Researcher: The target is ribonuclease H, an enzyme that cuts the RNA strand of RNA-DNA hybrids. Its sequence is: MSPEHPEGDYAYTDGSSLENANPNGGPGGVGVHARINGEIKEWGIGYHKTTNNRMEIRAVIFILEQFEEPTKITVFTDSQYTIDAITKWIHGWKRNNWITGAGLPVKNKDLFEKLDALMKLHDVTLSKVKGHSGIPGNEAADKLAGDAARAPTMDDEGFIPPSQQPKPPPGYTPWWKQRKK

The binder is a nanobody, starting from this sequence: QVQLVESGGGLVQAGGSLRLSCAASGFTFSTYIMAWFRRAPGKEREFVAAIIGNGDTTYYTDSVKGRFTISRDHAKNTVSLQMNSLRPEDTAVYYCARLYPEAPGLTEEYVDYWGQGTRVTVSA

Structure prediction before any mutation:
């Protein structure tokens, strides 16, 4: 179900990756279609080596970084991963020193910490939009992300290929298992 | 569409064994955490066991360690729970569950999709 546009500023964001299944990452792109103070603005930023999930997160970070003062904005994404992470999972991650329930380091912690700070600085409504739904702003963001992925210009600082992810500390006991009832 | 279908429940005497099975379809089975939860009469749904998509890591609630074994068959897209040395307090409806690997805990609020459940009754 597609959300209605609110009054005021909004942005459609999308992330794209050309080789999503590549364990070492591949080219990707951020796409943003926004209305800011009544004007439509668009961006596409390509990254040399990254993942789709990192591009989805970076797209939201990017639009929030465009404001110099605290701003009220609605941001649309089709990434349930990004929404669940920043609105729900992050609370558990912080409580448990950024270790997942499965005992692994949280992927993309670098980006989620940055996004969390931006979410606290601005009055952000983060809303889900269904991909390929015919919504013009979402389709524009998708095209911008895809085009940017085919012409990368940036390095994705902090990207760690899955083959280099650290293991849980020996003897780690997940916080959710430590509760006595 | 995502489907989780449990089977294998029934009535068993204390000390007995049952094997539950969960057939999964509509998603890339290997990339998710698969888990079993249970709801005893008058109680909240609680975590029982989980298996991570790589197959090497399992977790169990303390009351079932050493008695229950979770396993998965990636070729058949099934997850199973072998329940040995059953006790009356294991009586519950058992639910298959799917969780994202990034979930911060293996608790009910992080479950992405639930099966319909299968009933296990353990008589004294």
């Amino acid at each position: 179900m597609s959300p209605e546009h609110p009054e005021g500023d909004y942005a459609y964001t999308d992330g794209s990756s050309l080789e999503n299944a590549n364990p070492n990452g591949g080219p990707g792109g951020v796409g943003v279609h926004a209305r800011i103070n009544g004007e439509i603005k668009e961006w596409g930023i390509g990254y040399h080596k990254t993942t789709n999930n990192r591009m989805e997160i970076r797209a939201v970070i990017f639009i929030l970084e465009q404001f110099e003062e605290p701003t009220k904005i609605t941001v649309f994404t089709d990434s349930q991963y990004t929404i669940d992470a920043i609105t729900k999972w992050i609370h558990g991650w912080k409580r448990n020193n950024w270790i997942t329930g499965a005992g692994l380091p949280v992927k993309n912690k670098d980006l989620f910490e940055k996004l969390d700070a931006l979410m606290k600085l601005h009055d952000v409504t983060l809303s889900k939009v269904k991909g390929h739904s015919g919504i013009p702003g979402n389709e524009a963001a998708d095209k911008l992300a895809g085009d940017a992925a085919r012409a990368p210009t940036m390095d994705d600082e902090g990207f760690i290929p899955p083959s280099q992810q650290p293991k849980p500390p020996p003897g780690y006991t997940p916080w959710w298992k430590q509760r006595k009832k | 569409q995502v489907q989780l279908v449990e089977s294998g429940g029934g009535l068993v005497q204390a000390g007995g064994s049952l094997r539950l099975s969960c057939a999964a379809s509509g998603f890339t089975f290997s990339t998710y955490i698969m888990a079993w939860f249970r709801r005893a009469p008058g109680k909240e749904r609680e975590f029982v066991a989980a298996i991570i998509g790589n197959g090497d890591t399992t977790y169990y609630t303390d009351s079932v360690k050493g008695r229950f074994t979770i396993s998965r068959d990636h070729a058949k897209n099934t997850v199973s729970l072998q329940m040995n040395s059953l006790r009356p307090e294991d009586t519950a409806v058992y639910y298959c569950a799917r969780l994202y690997p990034e979930a911060p805990g293996l608790t009910e609020e992080y479950v992405d999709y639930w099966g319909q459940g299968t009933r296990v009754t353990v008589s004294a």

Where does it sit?

Modeller: The site spans the target's helical residues Tyr81, Lys88, Trp89, Gly92 and Trp93, a loop from Ile99 to Lys107, and another from Tyr172 to Lys177. The nanobody meets it with its CDR3 and CDR2 loops and some framework. Numbering is sequential along each chain and follows no antibody scheme. All structures and binding changes here are computed predictions, not measurements.

Researcher: The starting nanobody is our working design. What does phenylalanine in place of its Glu102 do?

Modeller: It ranks lower. Glu102, in CDR3, rests against the target's Tyr81 and Trp89, and its backbone hydrogen-bonds to Trp93. Another ring might seem suited to those aromatic neighbours, but the variant cannot be placed reliably, so its contacts are unknown.

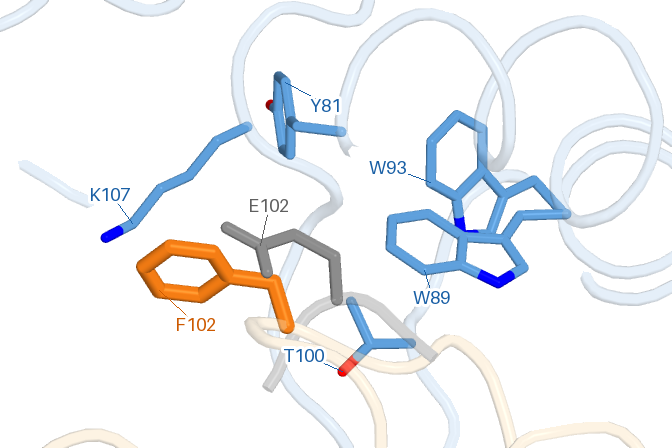
Phenylalanine (orange) in place of Glu102 (gray), laid onto the earlier pose, with target Tyr81, Trp89 and Trp93 (blue). Each close-up shows one of several predicted models, with close polar atoms joined by dashes; the description keeps to bonds found in a majority of the models.

Researcher: And phenylalanine in place of Tyr110, also in CDR3?

Modeller: The predicted effect is negative. Tyr110 lies against the target's Trp89, and the variant has no dependable pose. Only the hydroxyl is removed, which suggests it matters, though the contacts don't show why.

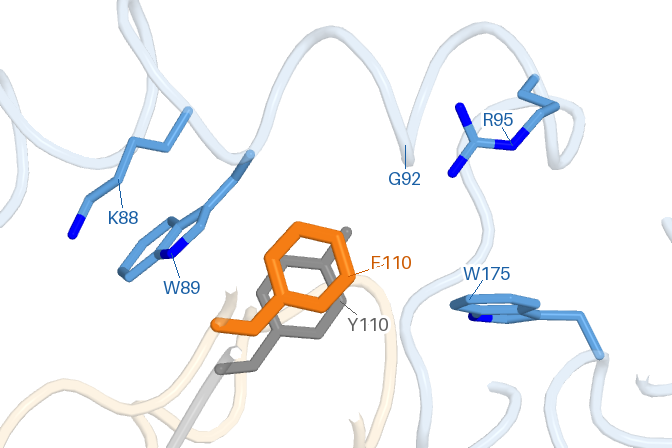
Phenylalanine in place of Tyr110, with target Lys88, Trp89 and Arg95.

Researcher: What about valine in place of Glu102?

Modeller: That ranks lower, and its placement is uncertain. A short, branched side chain may be unable to follow the target's Tyr81 and Trp89 rings as glutamate's flexible stem does.

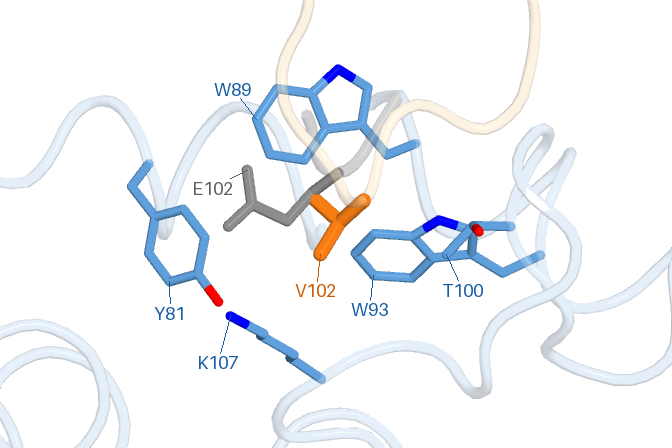
Valine in place of Glu102, with target Tyr81, Trp89 and Trp93.

Researcher: How does valine in place of Pro104 fare?

Modeller: It ranks lower. This CDR3 proline nestles against the target's Trp89, Gly92 and Trp93, while its backbone hydrogen-bonds to Trp175 and the backbone of Gly101. Valine yields no trustworthy arrangement. Proline's ring restricts the backbone, and plausibly holds the loop in the shape those contacts need.

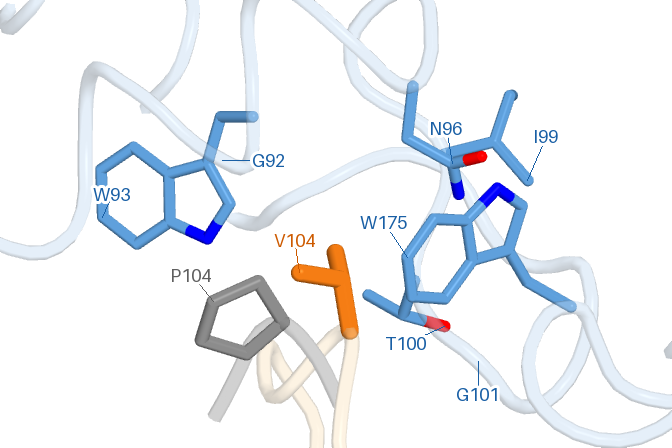
Valine in place of Pro104, with target Gly92, Trp93, Gly101 and Trp175.

Researcher: Next door in CDR3, asparagine in place of Ala103?

Modeller: The mutation has a negative predicted effect. Ala103 makes a backbone-to-backbone hydrogen bond with the target's Gly101. Asparagine's contacts are unresolved, but a polar amide may be a poor match for the target's nearby tryptophans.

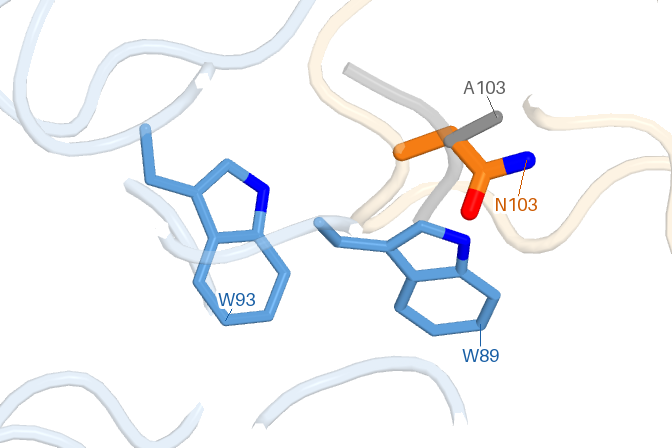
Asparagine in place of Ala103, with target Trp89 and Trp93.

Researcher: What happens with threonine in place of Glu102?

Modeller: It ranks lower, with no settled pose. Aromatic, aliphatic and small polar replacements have all fallen behind, so glutamate's reach, flexibility or charge may matter beside the target's Tyr81 and Trp89.

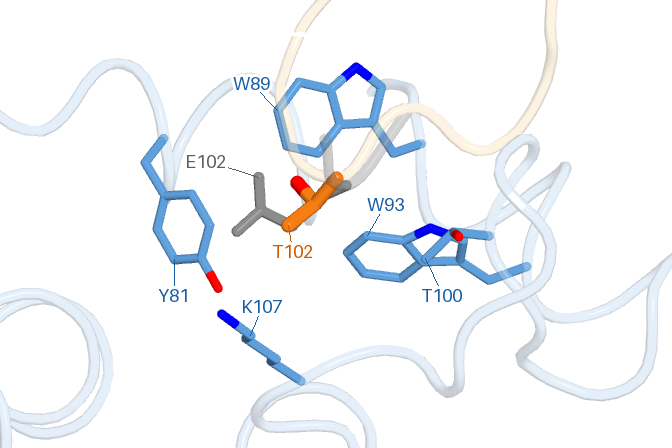
Threonine in place of Glu102, laid onto the earlier pose, with target Tyr81, Trp89 and Lys107.

Researcher: And glycine in place of Pro104?

Modeller: The predicted effect is negative. Glycine removes the ring that meets the target's Trp89, Gly92 and Trp93, and it loosens the backbone. Either could be responsible, and there is no reliable structure to help separate them.

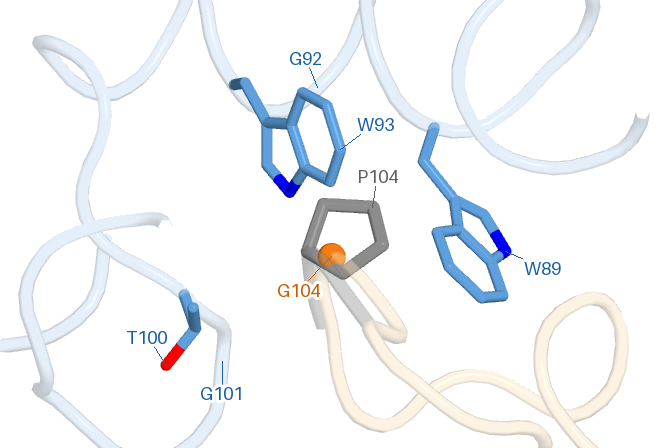
Glycine in place of Pro104, laid onto the earlier pose, with target Trp89, Gly92 and Trp93.

Researcher: Over in CDR2, tryptophan in place of Ile52?

Modeller: This step ranks lower. Ile52 touches the target's Ala102, and the variant's position is unclear. The much larger indole may not fit against that loop.

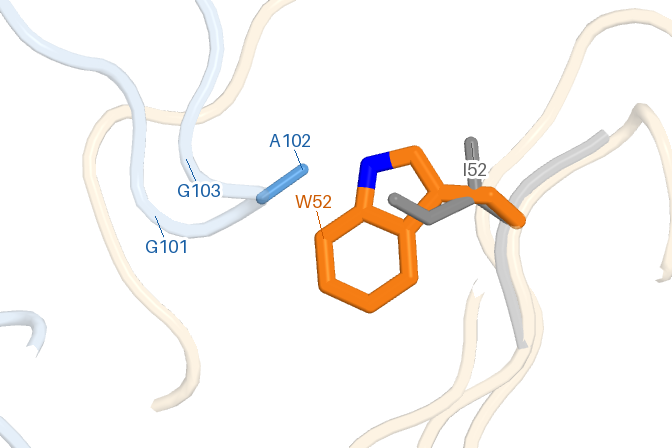
Tryptophan in place of Ile52, laid onto the earlier pose, with target Gly101, Ala102 and Gly103.

Researcher: What does valine in place of Ala103 do?

Modeller: It ranks higher and joins the working design. Valine keeps the backbone hydrogen bond to the target's Gly101 and adds packing against Trp89, although the binder's Tyr59 loses its packing against target Ala102. Since the polar asparagine ranks lower, the benefit probably comes from putting more nonpolar surface against the indole.

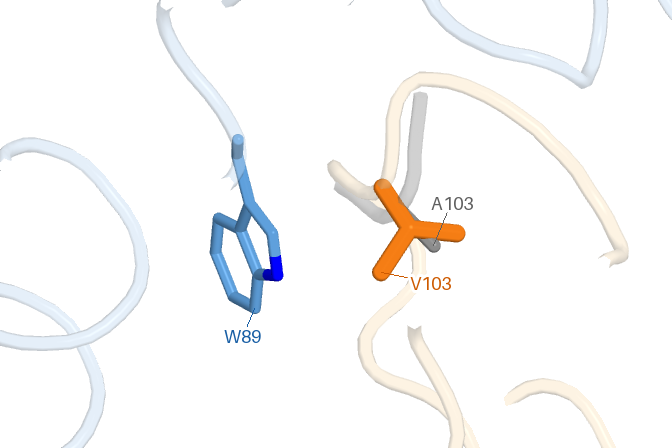
Valine in place of Ala103, with target Trp89.

Researcher: With Val103 carried forward, what about aspartate in place of Tyr100, in CDR3?

Modeller: The predicted effect is large and positive, so the working design takes this mutation too. Aspartate lies against the target's Trp89, as tyrosine did. The contact changes are at the binder's Glu102, which leaves target Tyr81, settles against Lys107 and hydrogen-bonds to that lysine's backbone. Aspartate may let the loop seat differently, an indirect benefit that its own contact would not reveal.

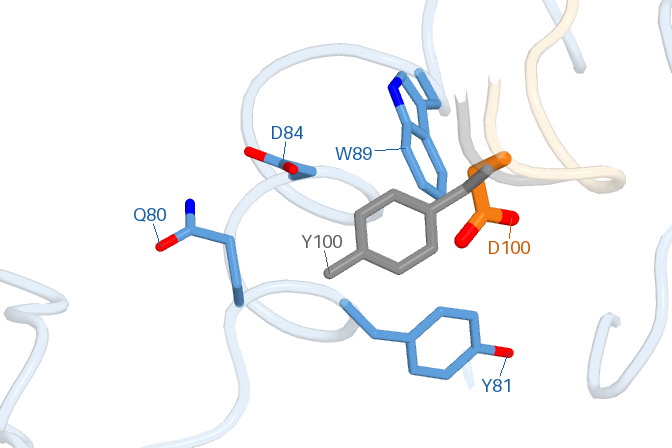
Aspartate in place of Tyr100, with target Gln80, Tyr81, Asp84 and Trp89.

Researcher: The working design now has Asp100 and Val103. How does phenylalanine in place of Pro104 compare?

Modeller: It ranks far lower, and no credible pose emerges. Proline fits compactly against the target's Trp89, Gly92 and Trp93. Phenylalanine gives up the backbone constraint and may also be too bulky for that space.

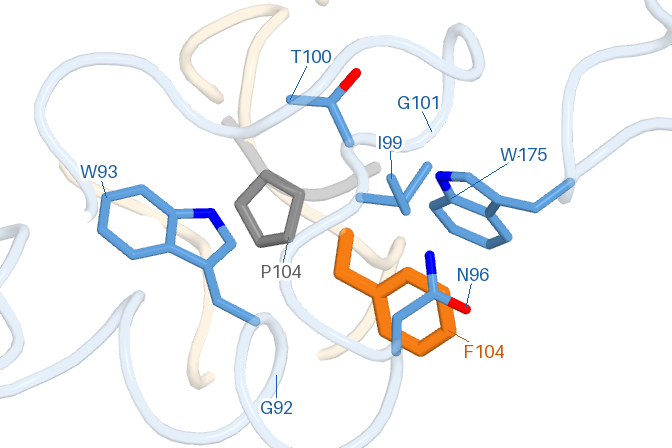
Phenylalanine in place of Pro104, with target Gly92, Trp93 and Trp175.

Researcher: And threonine in place of Pro104?

Modeller: The predicted effect is strongly negative. Whether the backbone bonds to the target's Gly101 and Trp175 survive is unknown, as the complex is poorly defined. Threonine is near proline in size, so excess bulk alone is unlikely to explain this position's sensitivity.

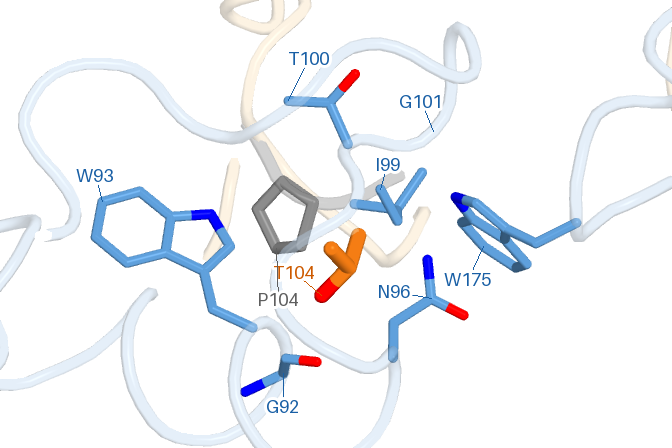
Threonine in place of Pro104, with target Trp93, Gly101 and Trp175.

Researcher: Further along CDR3, tyrosine in place of Leu106?

Modeller: It ranks about the same, and leucine stays. Both side chains contact the target's Gly101 and Trp176. Tyrosine adds a hydrogen bond to the backbone of target Ala102, while the binder's Glu109 loses its backbone hydrogen bond to target Lys88. The gain and loss may cancel.

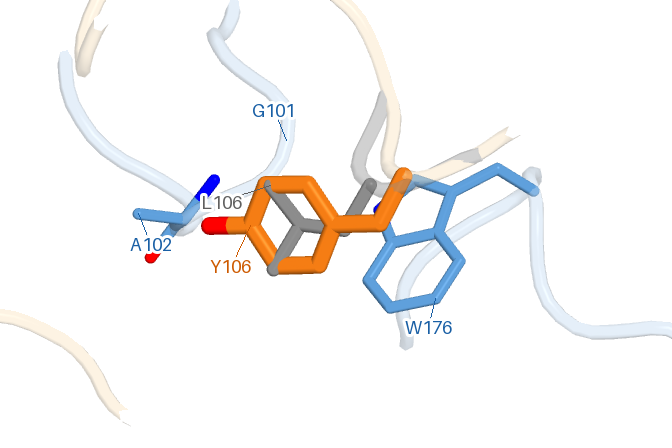
Tyrosine in place of Leu106, with target Gly101, Ala102 and Trp176.

Researcher: What about glutamate in place of Tyr59, in CDR2?

Modeller: The predicted effect is roughly neutral, so the working design is unchanged. Tyr59 hydrogen-bonds to the backbone of the target's Ala102 and leans on Ala102, Pro174 and Trp176. Glutamate exchanges all that for a salt bridge with target Lys177, and the binder's Thr107 gains contact with Trp176. These new interactions appear to make up for the lost ring.

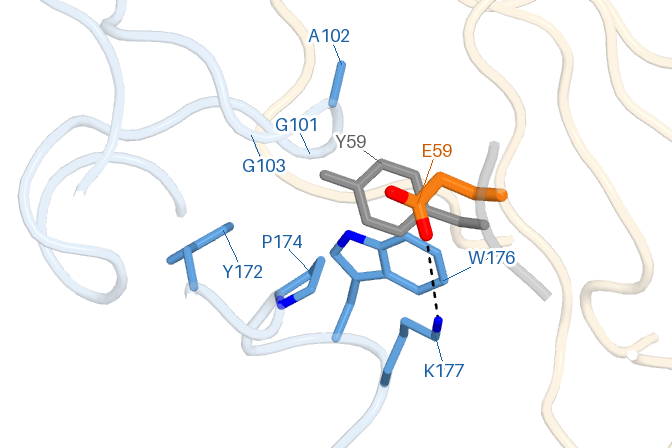
Glutamate in place of Tyr59, with target Ala102, Pro174, Trp176 and Lys177.

Researcher: How does valine in place of Pro104 fare now that Asp100 and Val103 are present?

Modeller: It ranks far lower. Proline has the same contacts as before around the target's Trp93 and Gly101, and valine again leaves the pose in doubt. The neighbouring mutations don't seem to relax the preference for proline.

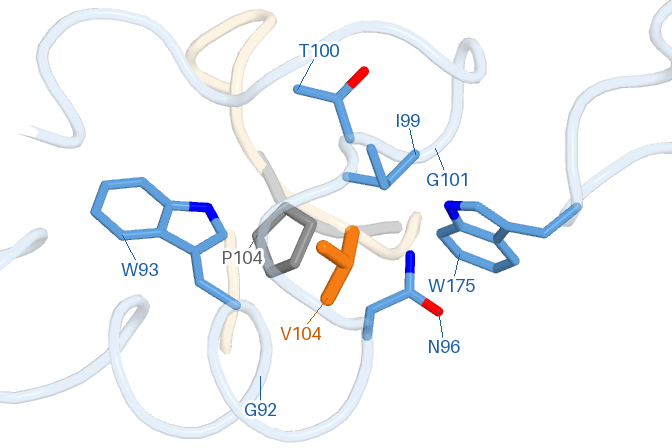
Valine in place of Pro104, with target Gly92, Trp93, Gly101 and Trp175.

Researcher: And methionine in place of Ile52?

Modeller: That ranks about level, and isoleucine is kept. Methionine only grazes the target's Ala102, where isoleucine sits against it. Close packing here may contribute little, even though the tryptophan step suggests limited room.

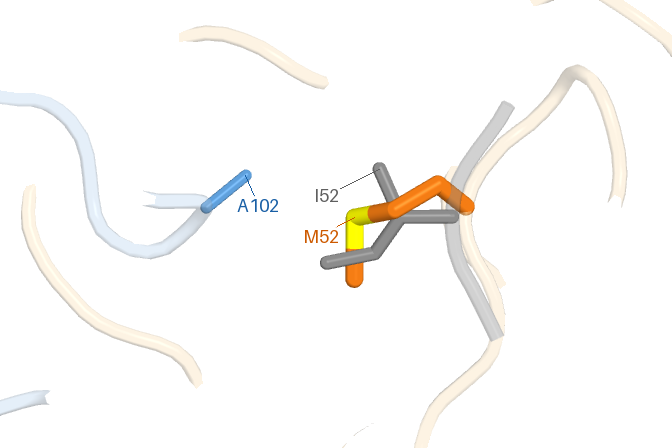
Methionine in place of Ile52, with target Ala102.

Researcher: What does isoleucine in place of Asp100 do?

Modeller: Its predicted effect is large and negative. Aspartate contacts the target's Trp89, whereas the isoleucine variant cannot be positioned with confidence. Being smaller than tyrosine is apparently not enough. Aspartate's polarity or shape may matter, but the contacts don't settle which.

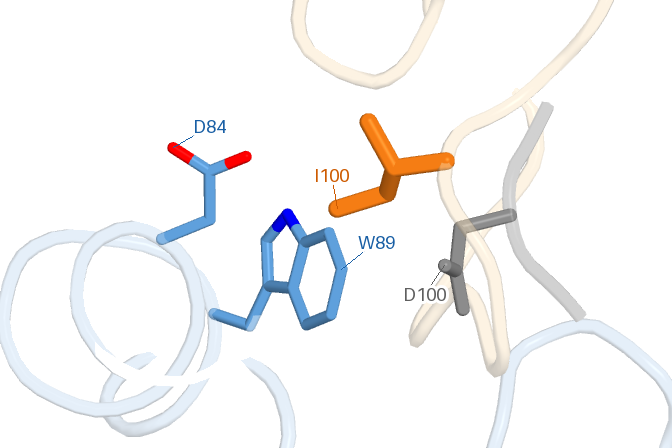
Isoleucine in place of Asp100, laid onto the earlier pose, with target Asp84 and Trp89.

Researcher: Which design comes out best overall?

Modeller: The one with aspartate in place of Tyr100 and valine in place of Ala103. It ranks far higher than the start, and its interface is predicted with moderate confidence. Its sequence is: QVQLVESGGGLVQAGGSLRLSCAASGFTFSTYIMAWFRRAPGKEREFVAAIIGNGDTTYYTDSVKGRFTISRDHAKNTVSLQMNSLRPEDTAVYYCARLDPEVPGLTEEYVDYWGQGTRVTVSA

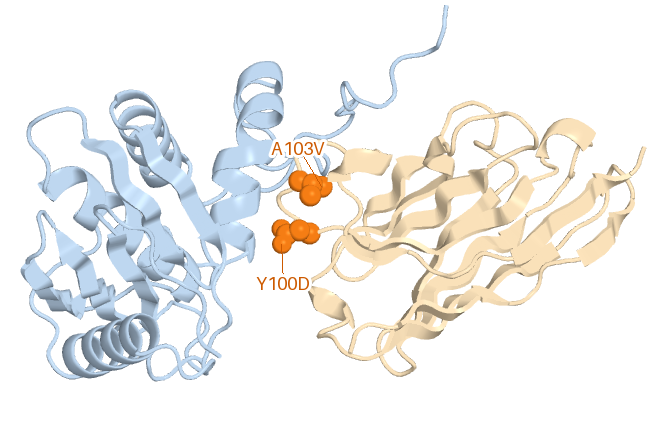
The whole final complex, with the target pale blue, the binder pale orange, and the binder's Asp100 and Val103 side chains as orange spheres.

Researcher: So what does this target want from a binder?

Modeller: The predictions favor a CDR3 that gathers around the target's Trp89 and Trp93 while pairing its backbone with Gly101. On the binder, that means aspartate at 100, a long, flexible glutamate at 102, a compact nonpolar valine at 103, proline at 104 and tyrosine, with its hydroxyl, at 110.

Toward the target's Ala102, Trp176 and Lys177 there is more freedom. Taken singly, methionine at binder position 52, glutamate at 59 and tyrosine at 106 are tolerated without predicted gain, so a new hydrogen bond or salt bridge has to be weighed against what it displaces.

The predictions argue most consistently against replacing the binder's Pro104. They also disfavor tyrosine or isoleucine at 100, phenylalanine or short branched residues at 102, asparagine at 103 and tryptophan at 52. Although the site is rich in aromatic rings, added hydrophobic surface is favored only at 103 among these mutations, where a small extension reaches the target's Trp89 and preserves the backbone pairing.